User: The target is the periplasmic chaperone Skp from Prevotellaceae.

Target sequence: MKKFLLVIFACIAMAAQAQDNAPALKFGYLSYDLALKSMKEYATVQMRMDSLRSAFNAEMQRVEDEFNRKYEDFLEGQKDFPRTILLKRQTELQEMMQKNIDFKQQLQRELTDTEAQLMAPLRIHLNEAIATIAREQGLALVINTDANACPFIEPAMGVDVNELVVKKLNR

Starting minibinder: SAREAVAEANILFVKSDNVEYAQALADYGYALLVYSSAKDLGEDDPEIEAKFKKAKKALEEYAKTASPEDREDIEKLLGLV

Computed backbone of the complex, before any changes:
Amino acid sequence: MKKFLLVIFACIAMAAQAQDNAPALKFGYLSYDLALKSMKEYATVQMRMDSLRSAFNAEMQRVEDEFNRKYEDFLEGQKDFPRTILLKRQTELQEMMQKNIDFKQQLQRELTDTEAQLMAPLRIHLNEAIATIAREQGLALVINTDANACPFIEPAMGVDVNELVVKKLNR
Amino acid sequence: SAREAVAEANILFVKSDNVEYAQALADYGYALLVYSSAKDLGEDDPEIEAKFKKAKKALEEYAKTASPEDREDIEKLLGLV
Repeated sequence: MKKFLLVIFACIAMAAQAQDNAPALKFGYLSYDLALKSMKEYATVQMRMDSLRSAFNAEMQRVEDEFNRKYEDFLEGQKDFPRTILLKRQTELQEMMQKNIDFKQQLQRELTDTEAQLMAPLRIHLNEAIATIAREQGLALVINTDANACPFIEPAMGVDVNELVVKKLNR
Repeated sequence: SAREAVAEANILFVKSDNVEYAQALADYGYALLVYSSAKDLGEDDPEIEAKFKKAKKALEEYAKTASPEDREDIEKLLGLV
């Protein structure tokens, strides 16, 4: 019991002494997402992705217009087809639909992969800028405030680094 | 009409950003195409009707968890038939 009380007391004294004699811990905070979206390179990535989406949507429209033409031809002729030809024409339409589904899935995957590839260097650059500003400002860490990860920050005890980081990135 | 519904399903298919939704729309459009063709020709095929009802039900099930916009689009689509 006496040794346990001495250990507790020593821990309390060390905590109190650290508070009084150590440099004040300074922390920064920012919205990672807002900083990322403020980069000039982000706007360029989004413009490239919008162009690619537009091209893919136009191609999807072209393949669906071809399906619609074939469907209209089928409707016009269906009463005149022998049974075997009717079934063949229906199978061809089904195969075209499946091919168009597969193509749409491929295009959606390519959009996802391309955006991830283009964004990766931006995240690296942003992380480097955050680290540089943190060292210049004497900050122990920089906290991300996105998704309500930090519901309360005492303004007098932290440094909002958002503007500094954005200025660094856009020089 | 079936013609209008197949065309509308294709419009929604092109617009869709969700793979599961796109698949359900295409399955519905094809099943409706075959079902409508059978009816136009005076053919009563229980297997064709069952496949159409199954595709319709799958689209209705998707609608239960879909966004309000997608749910409204599905309700309009189903109302064309």

Advisor: All structures and binding effects here are computed, not measured, and may be mistaken.

User: The first candidate swaps A2M, V14I and L33W into the binder. Ala2 grazes target Tyr71, Val14 rests on target Met60 and Glu64 with a backbone hydrogen bond to Lys104, and Leu33 lies against target Tyr71 and Leu93. What is predicted for complex formation?

Advisor: It is predicted to be strongly disfavoured, so the starting design stays as the template, the best so far. No reliable bound arrangement emerges. Tryptophan may be too bulky for the leucine's place, but no swap is isolated.

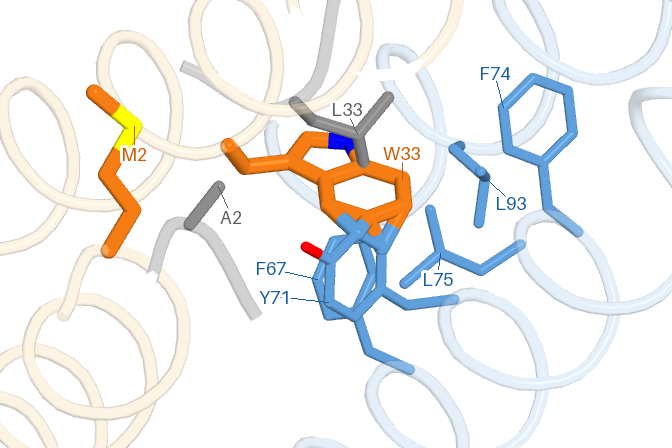
L33W and A2M near target Phe67, Tyr71 and Leu93, with old side chains gray, new ones orange and target residues blue. Throughout, dashed lines are the polar contacts of just the one model drawn; some don't hold up in repeat predictions, and the text doesn't count them.

User: Next come N10L, D40H and L41W. Binder Asn10 touches target Glu64 and Phe67 and hydrogen-bonds to Asn68, binder Asp40 hydrogen-bonds to target Gln78, and binder Leu41 meets target Lys79. Does binding go down?

Advisor: Yes, predicted binding falls sharply, and the template stays. The binder cannot be placed with confidence. Leucine cannot supply asparagine's side-chain hydrogen bond, which may contribute.

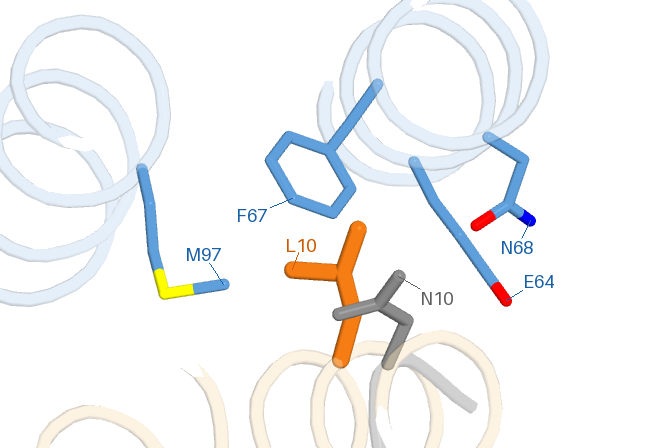
N10L beside target Glu64, Phe67 and Asn68.

User: Asp17, in a binder loop, has a backbone hydrogen bond with target Gln108. In what direction, if any, would D17T move binding?

Advisor: Upward, in the prediction, and this candidate becomes the template. Thr17 only brushes target Gln108, and binder Val14 loses touch with target Met60, so the contacts don't explain the gain.

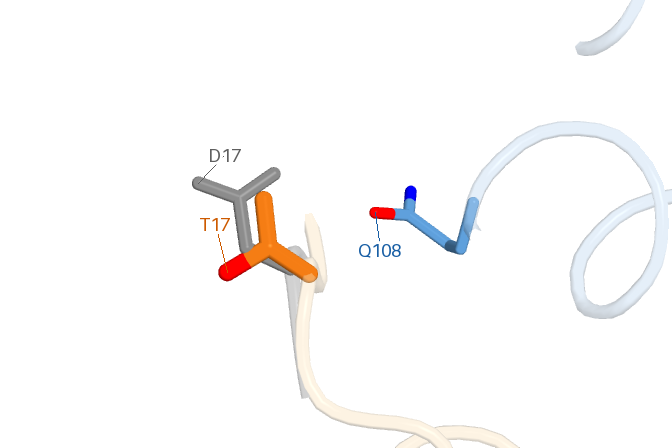
D17T beside target Gln108.

User: Consider V6M, V14Q, V19Q and Q23F. Val6 touches target Tyr71, Val14 target Glu64 and Lys104, Val19 target Gln105, and Gln23 target Ile101. Would one anticipate weaker binding than the template's?

Advisor: Yes, much weaker binding is expected, and the swaps are dropped. No dependable complex is modelled. Every replacement is larger than the original, so crowding is one possible cause.

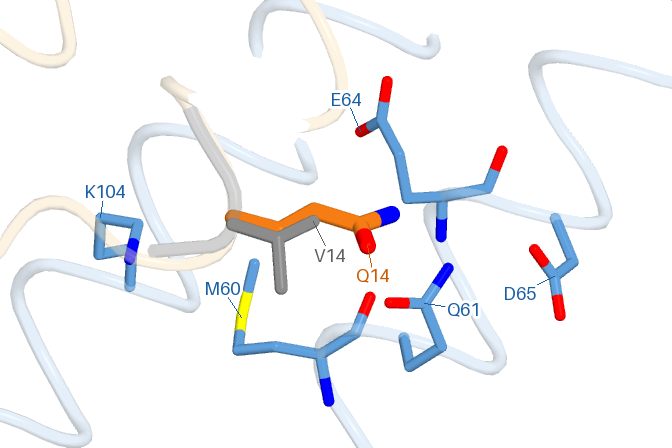
V14Q laid onto the template's pose, near target Met60, Glu64 and Lys104.

User: Now F13Y, L33E and L41F. Phe13 nestles among target Met60, Glu64, Asn100, Ile101 and Lys104. Leu33 meets target Tyr71 and Leu93, and Leu41 target Lys79 and Leu86. Is complex formation favoured or disfavoured?

Advisor: Disfavoured, as computed, so the template holds. The binder shifts. Its Tyr13 hydrogen-bonds to target Glu64 and the Met97 backbone, its Glu33 to target Gln78 and Gln90, and its Phe41 leans on target Arg83 and Leu86. Meanwhile binder Arg3 loses its salt bridge to target Glu72, and binder Asn10 its bond to target Asn68. The new polar contacts probably fail to repay those losses.

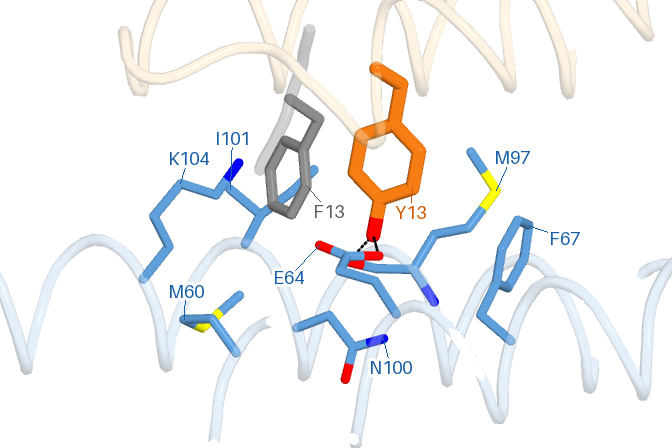
F13Y among target Glu64, Phe67, Met97 and Ile101.

User: Take R3K, G29V, L41E and E43S. Arg3 pairs with target Glu72 and touches Leu75, Gly29 skims target Met97, Leu41 meets target Lys79 and Leu86, and Glu43 pairs with target Arg83. Keep, cut or indifferent?

Advisor: Indifferent; predicted binding is about flat, and the template is unchanged. Lys3 retains only target Leu75, while Val29 reaches target Phe67 and Met97. Ser43 lets go of target Arg83, but Glu41 takes over that salt bridge. Gains and losses may cancel.

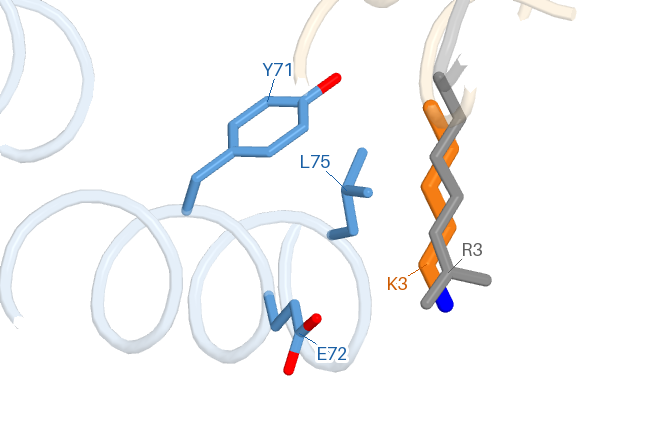
R3K near target Tyr71, Glu72 and Leu75.

User: Another candidate has Y30H, L33V and L41D. Tyr30 lies along target Gln94 and Met97 and hydrogen-bonds to the Gln90 backbone. The two leucines cover target Tyr71, Leu93, Lys79 and Leu86. Predict the effect on complex formation.

Advisor: It is predicted to be heavily disfavoured, and nothing carries forward. There is no trustworthy bound structure to inspect. All three swaps reduce nonpolar surface on the binder's second helix, which may loosen its fit.

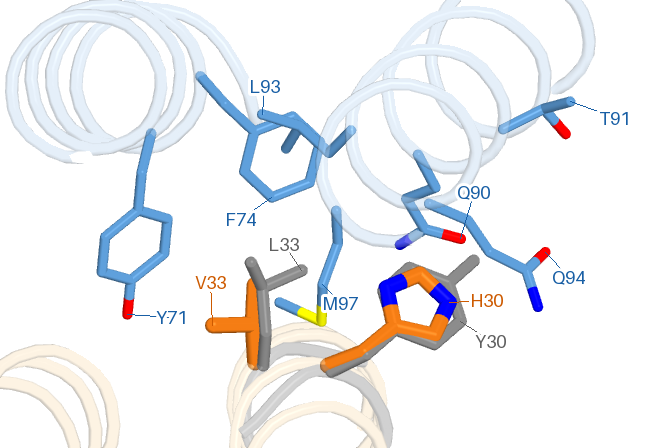
Y30H and L33V laid onto the template's pose, near target Tyr71, Gln90, Leu93 and Gln94.

User: What about N10F, V34L and L41F? Asn10 hydrogen-bonds to target Asn68 beside Glu64 and Phe67, Val34 hardly reaches target Gln90, and Leu41 meets target Lys79 and Leu86. Does binding drop?

Advisor: Yes, it drops steeply in the prediction, so the template stays. The binder's placement is uncertain. Both candidates that make binder Asn10 hydrophobic fare badly, suggesting its amide matters, though both carry other swaps.

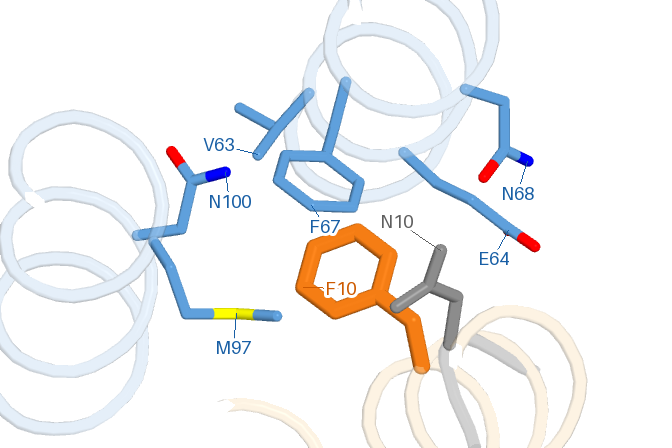
N10F near target Glu64, Phe67, Asn68 and Met97.

User: Next are R3N, V34N and S37N. Arg3 contacts target Glu72 and Leu75, Val34 grazes target Gln90, and Ser37 sits against target Phe74 while hydrogen-bonding to Gln78. Which way would binding move, if at all?

Advisor: Far downward, as modelled, and the swaps are discarded. No convincing complex appears. Asparagine cannot replace arginine's salt bridge and might crowd the serine's site, but these effects cannot be separated.

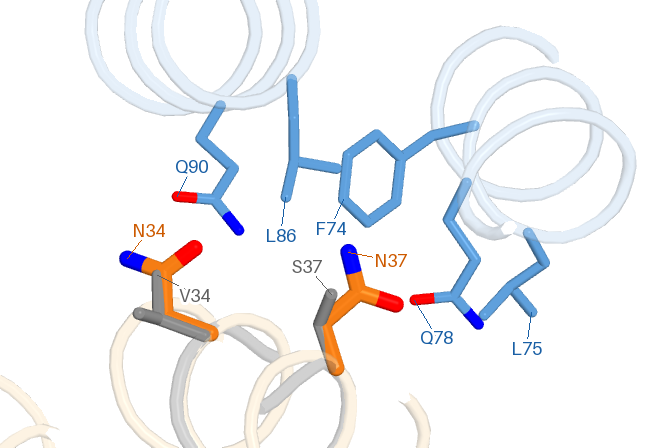
S37N and V34N laid onto the template's pose, near target Phe74, Gln78 and Gln90.

User: Try S16T, T17D, A24V and Y30H. Ser16 has a backbone hydrogen bond with target Lys104, Thr17 brushes target Gln108, Ala24 has no lasting partner, and Tyr30 engages target Gln90, Gln94 and Met97. Should one expect poorer binding?

Advisor: Yes, weaker binding is expected, and the template stands. Thr16, Asp17 and Val24 behave like their predecessors. His30 still touches target Gln94 and Met97 but lacks the bond to the Gln90 backbone, and binder Ala26 loses target Met97. The missing bond, or undoing the helpful D17T, could be responsible.

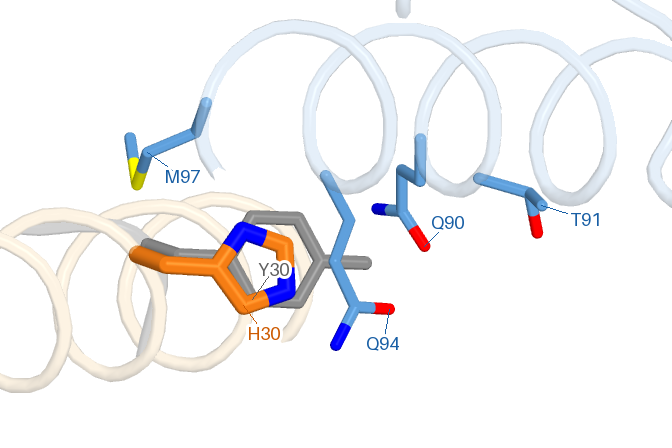
Y30H beside target Gln90, Gln94 and Met97.

User: And S16T alone, where the serine has that backbone bond with target Lys104? Is complex formation favoured or disfavoured?

Advisor: Neither; it is predicted to be essentially unaffected, so the template keeps serine. Thr16 preserves the bond, plausibly because a backbone contact depends little on an added methyl group.

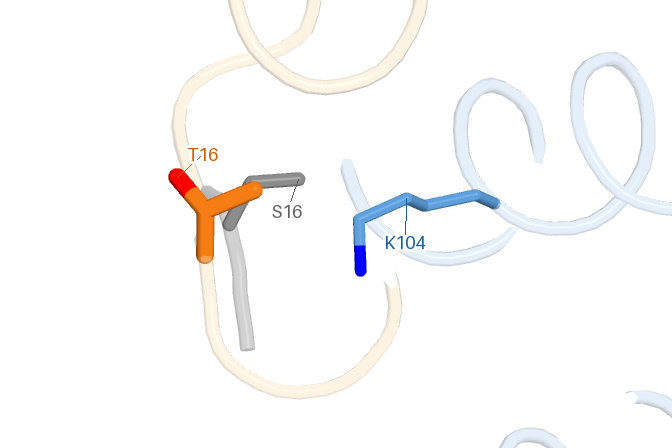
S16T beside target Lys104.

User: Give me a call on F13M, S37N, L41K and E43K. Phe13 sits among target Met60, Glu64, Asn100, Ile101 and Lys104. Ser37 contacts target Phe74 and Gln78, Leu41 target Lys79 and Leu86, and Glu43 target Arg83. Keep, cut or indifferent?

Advisor: Cut; predicted binding is far worse, with no well-defined bound position. The new lysines may be repelled by the positive charges of target Lys79 and Arg83, although the other swaps could share the blame.

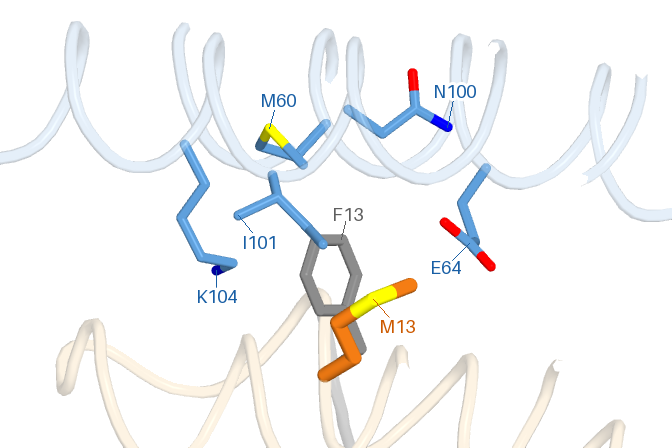
F13M laid onto the template's pose, near target Met60, Ile101 and Lys104.

User: Now I11R, V14N, S16T and T17D. Ile11 has no stable target contact, Val14 touches target Glu64, both Val14 and Ser16 have backbone bonds with target Lys104, and Thr17 skims target Gln108. What is the prediction for complex formation?

Advisor: It is predicted to be favoured, and this candidate becomes the template. Arg11 lies against target Glu64, Asn14 meets target Met60 and keeps its backbone bond, and Thr16 only grazes target Lys104. Asp17 forms a salt bridge with that lysine and hydrogen-bonds to target Gln108. Binder Phe13 trades target Met60 and Lys104 for Met97, and binder Val6 gains target Phe67. The salt bridge may help, but Asp17 lacks it in earlier designs, so its value seems to depend on its neighbours.

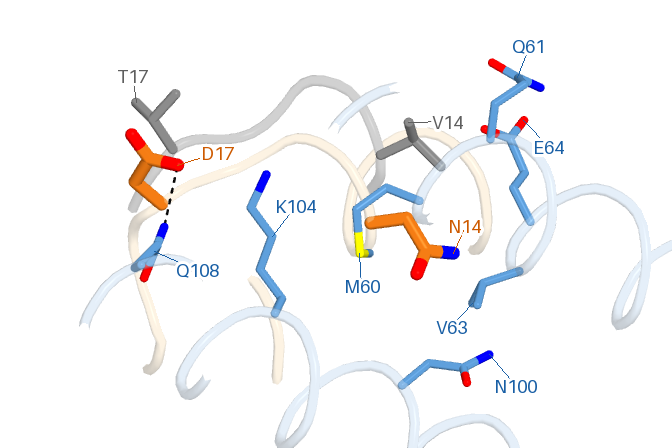
V14N and T17D near target Met60, Glu64, Lys104 and Gln108.

User: Consider F13M, N14V and T16S. Phe13 now rests on target Met97 and Ile101, Asn14 contacts target Met60 and Lys104, and Thr16 brushes that lysine. In which direction, if any, does binding move?

Advisor: Upward, as computed, making this the new template. Met13 keeps the ring's partners, Val14 adds target Glu64, and Ser16 remains marginal. Valine may pack better, or flexible methionine may settle more easily; neither is isolated. Methionine is at least tolerated here, despite its part in an earlier losing candidate.

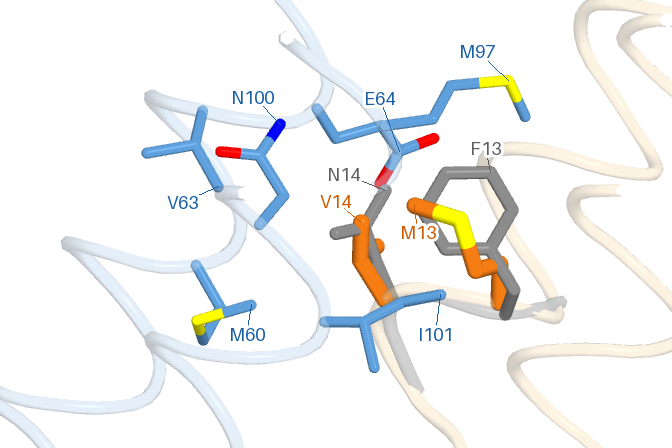
N14V and F13M near target Met60, Glu64, Met97 and Ile101.

User: Take A7V, M13I, V19L and K51D. Ala7 grazes target Asn68, Met13 touches target Met97 and Ile101, Val19 meets target Gln105, and Lys51 has no consistent target partner. Would one anticipate weaker binding?

Advisor: No, comparable binding is predicted, and the template stays. Val7 reaches target Asn68 and Tyr71, Ile13 and Leu19 keep the same partners, and Asp51 remains uninvolved. Binder Leu33 adds target Phe74 and Gln90. These sites appear to accept similar hydrophobic side chains, with no clear reward for extra contact.

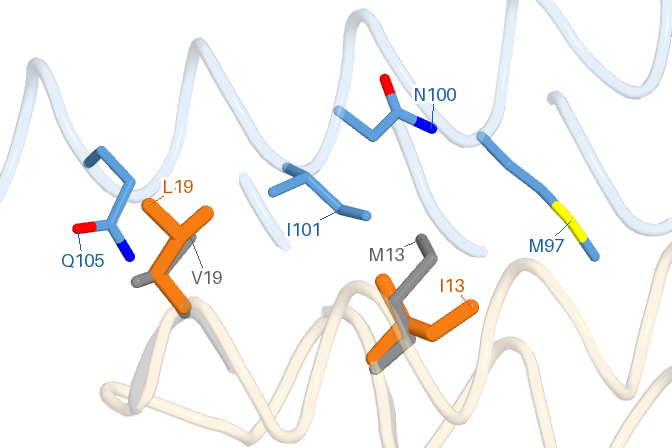
M13I and V19L near target Met97, Ile101 and Gln105.

User: Binder Ala22 sits against target Ile101. Does A22F favour or disfavour complex formation?

Advisor: It is predicted to disfavour it, so alanine stays. The ring spreads over target Ile101, Lys104, Gln105 and Gln108, but binder Met13 loses target Met97 and Ile101, and binder Val6 loses target Phe67. The added bulk probably props the binder's first helix away from those hydrophobic partners.

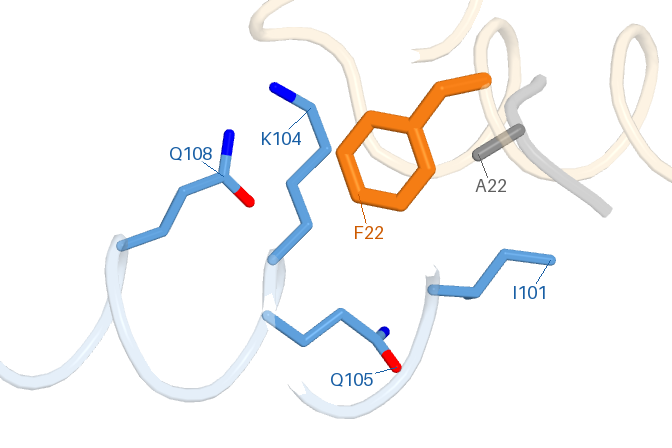
A22F beside target Ile101, Lys104, Gln105 and Gln108.

User: Binder Val6 rests against target Phe67 and Tyr71. What is the call on V6D: keep, cut or indifferent?

Advisor: Cut; modelled binding worsens greatly. Asp6 touches and hydrogen-bonds to target Tyr71 but loses Phe67, and binder Leu41 loses contact with target Gln78. Taking a charge out of water and setting it against aromatic rings likely costs more than the bond returns.

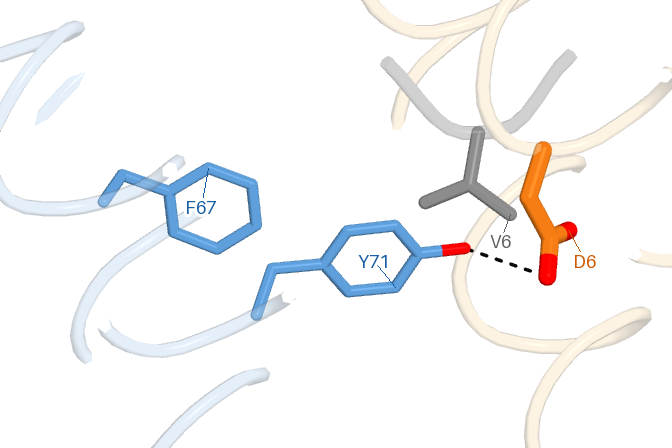
V6D beside target Phe67 and Tyr71.

User: Which candidate is best overall, and what does this target want from a binder?

Advisor: The template produced by F13M, N14V and T16S ranks highest, with predicted binding far better than the start's. Binder positions 14, 16 and 17 are back at their starting residues, so the net swaps are I11R and F13M.

Final sequence: SAREAVAEANRLMVKSDNVEYAQALADYGYALLVYSSAKDLGEDDPEIEAKFKKAKKALEEYAKTASPEDREDIEKLLGLV

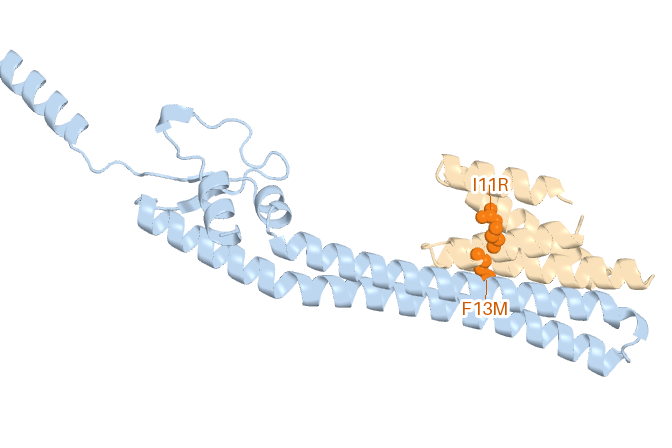
The whole final complex, with the target pale blue, the binder pale orange and the side chains changed by I11R and F13M as orange spheres.

The predictions favour a compact hydrophobic face on the binder: Val6 against target Phe67 and Tyr71, methionine or perhaps isoleucine at 13 against target Met97 and Ile101, Val14 on target Met60, a small Ala22 at target Ile101, and Leu33 against target Tyr71 and Leu93.

Around that face, they favour matched polar partners: binder Arg3 with target Glu72, Asn10 with target Asn68, Arg11 beside target Glu64, Asp17 with target Lys104 when its neighbours allow, and an acid at binder position 41 or 43 for target Arg83. The best binder also keeps Tyr30 along target Gln90 and Gln94, and its Ser37 and Asp40 hydrogen-bonded to target Gln78. Most of these preferences are inferred from combined swaps.

Single swaps give the clearest warnings: avoid aspartate at binder position 6 and a bulky ring at 22. More tentatively, the predictions disfavour hydrophobic residues at 10, tryptophan, valine or glutamate at 33, histidine at 30, asparagine at 37, and positive charges facing target Lys79 and Arg83.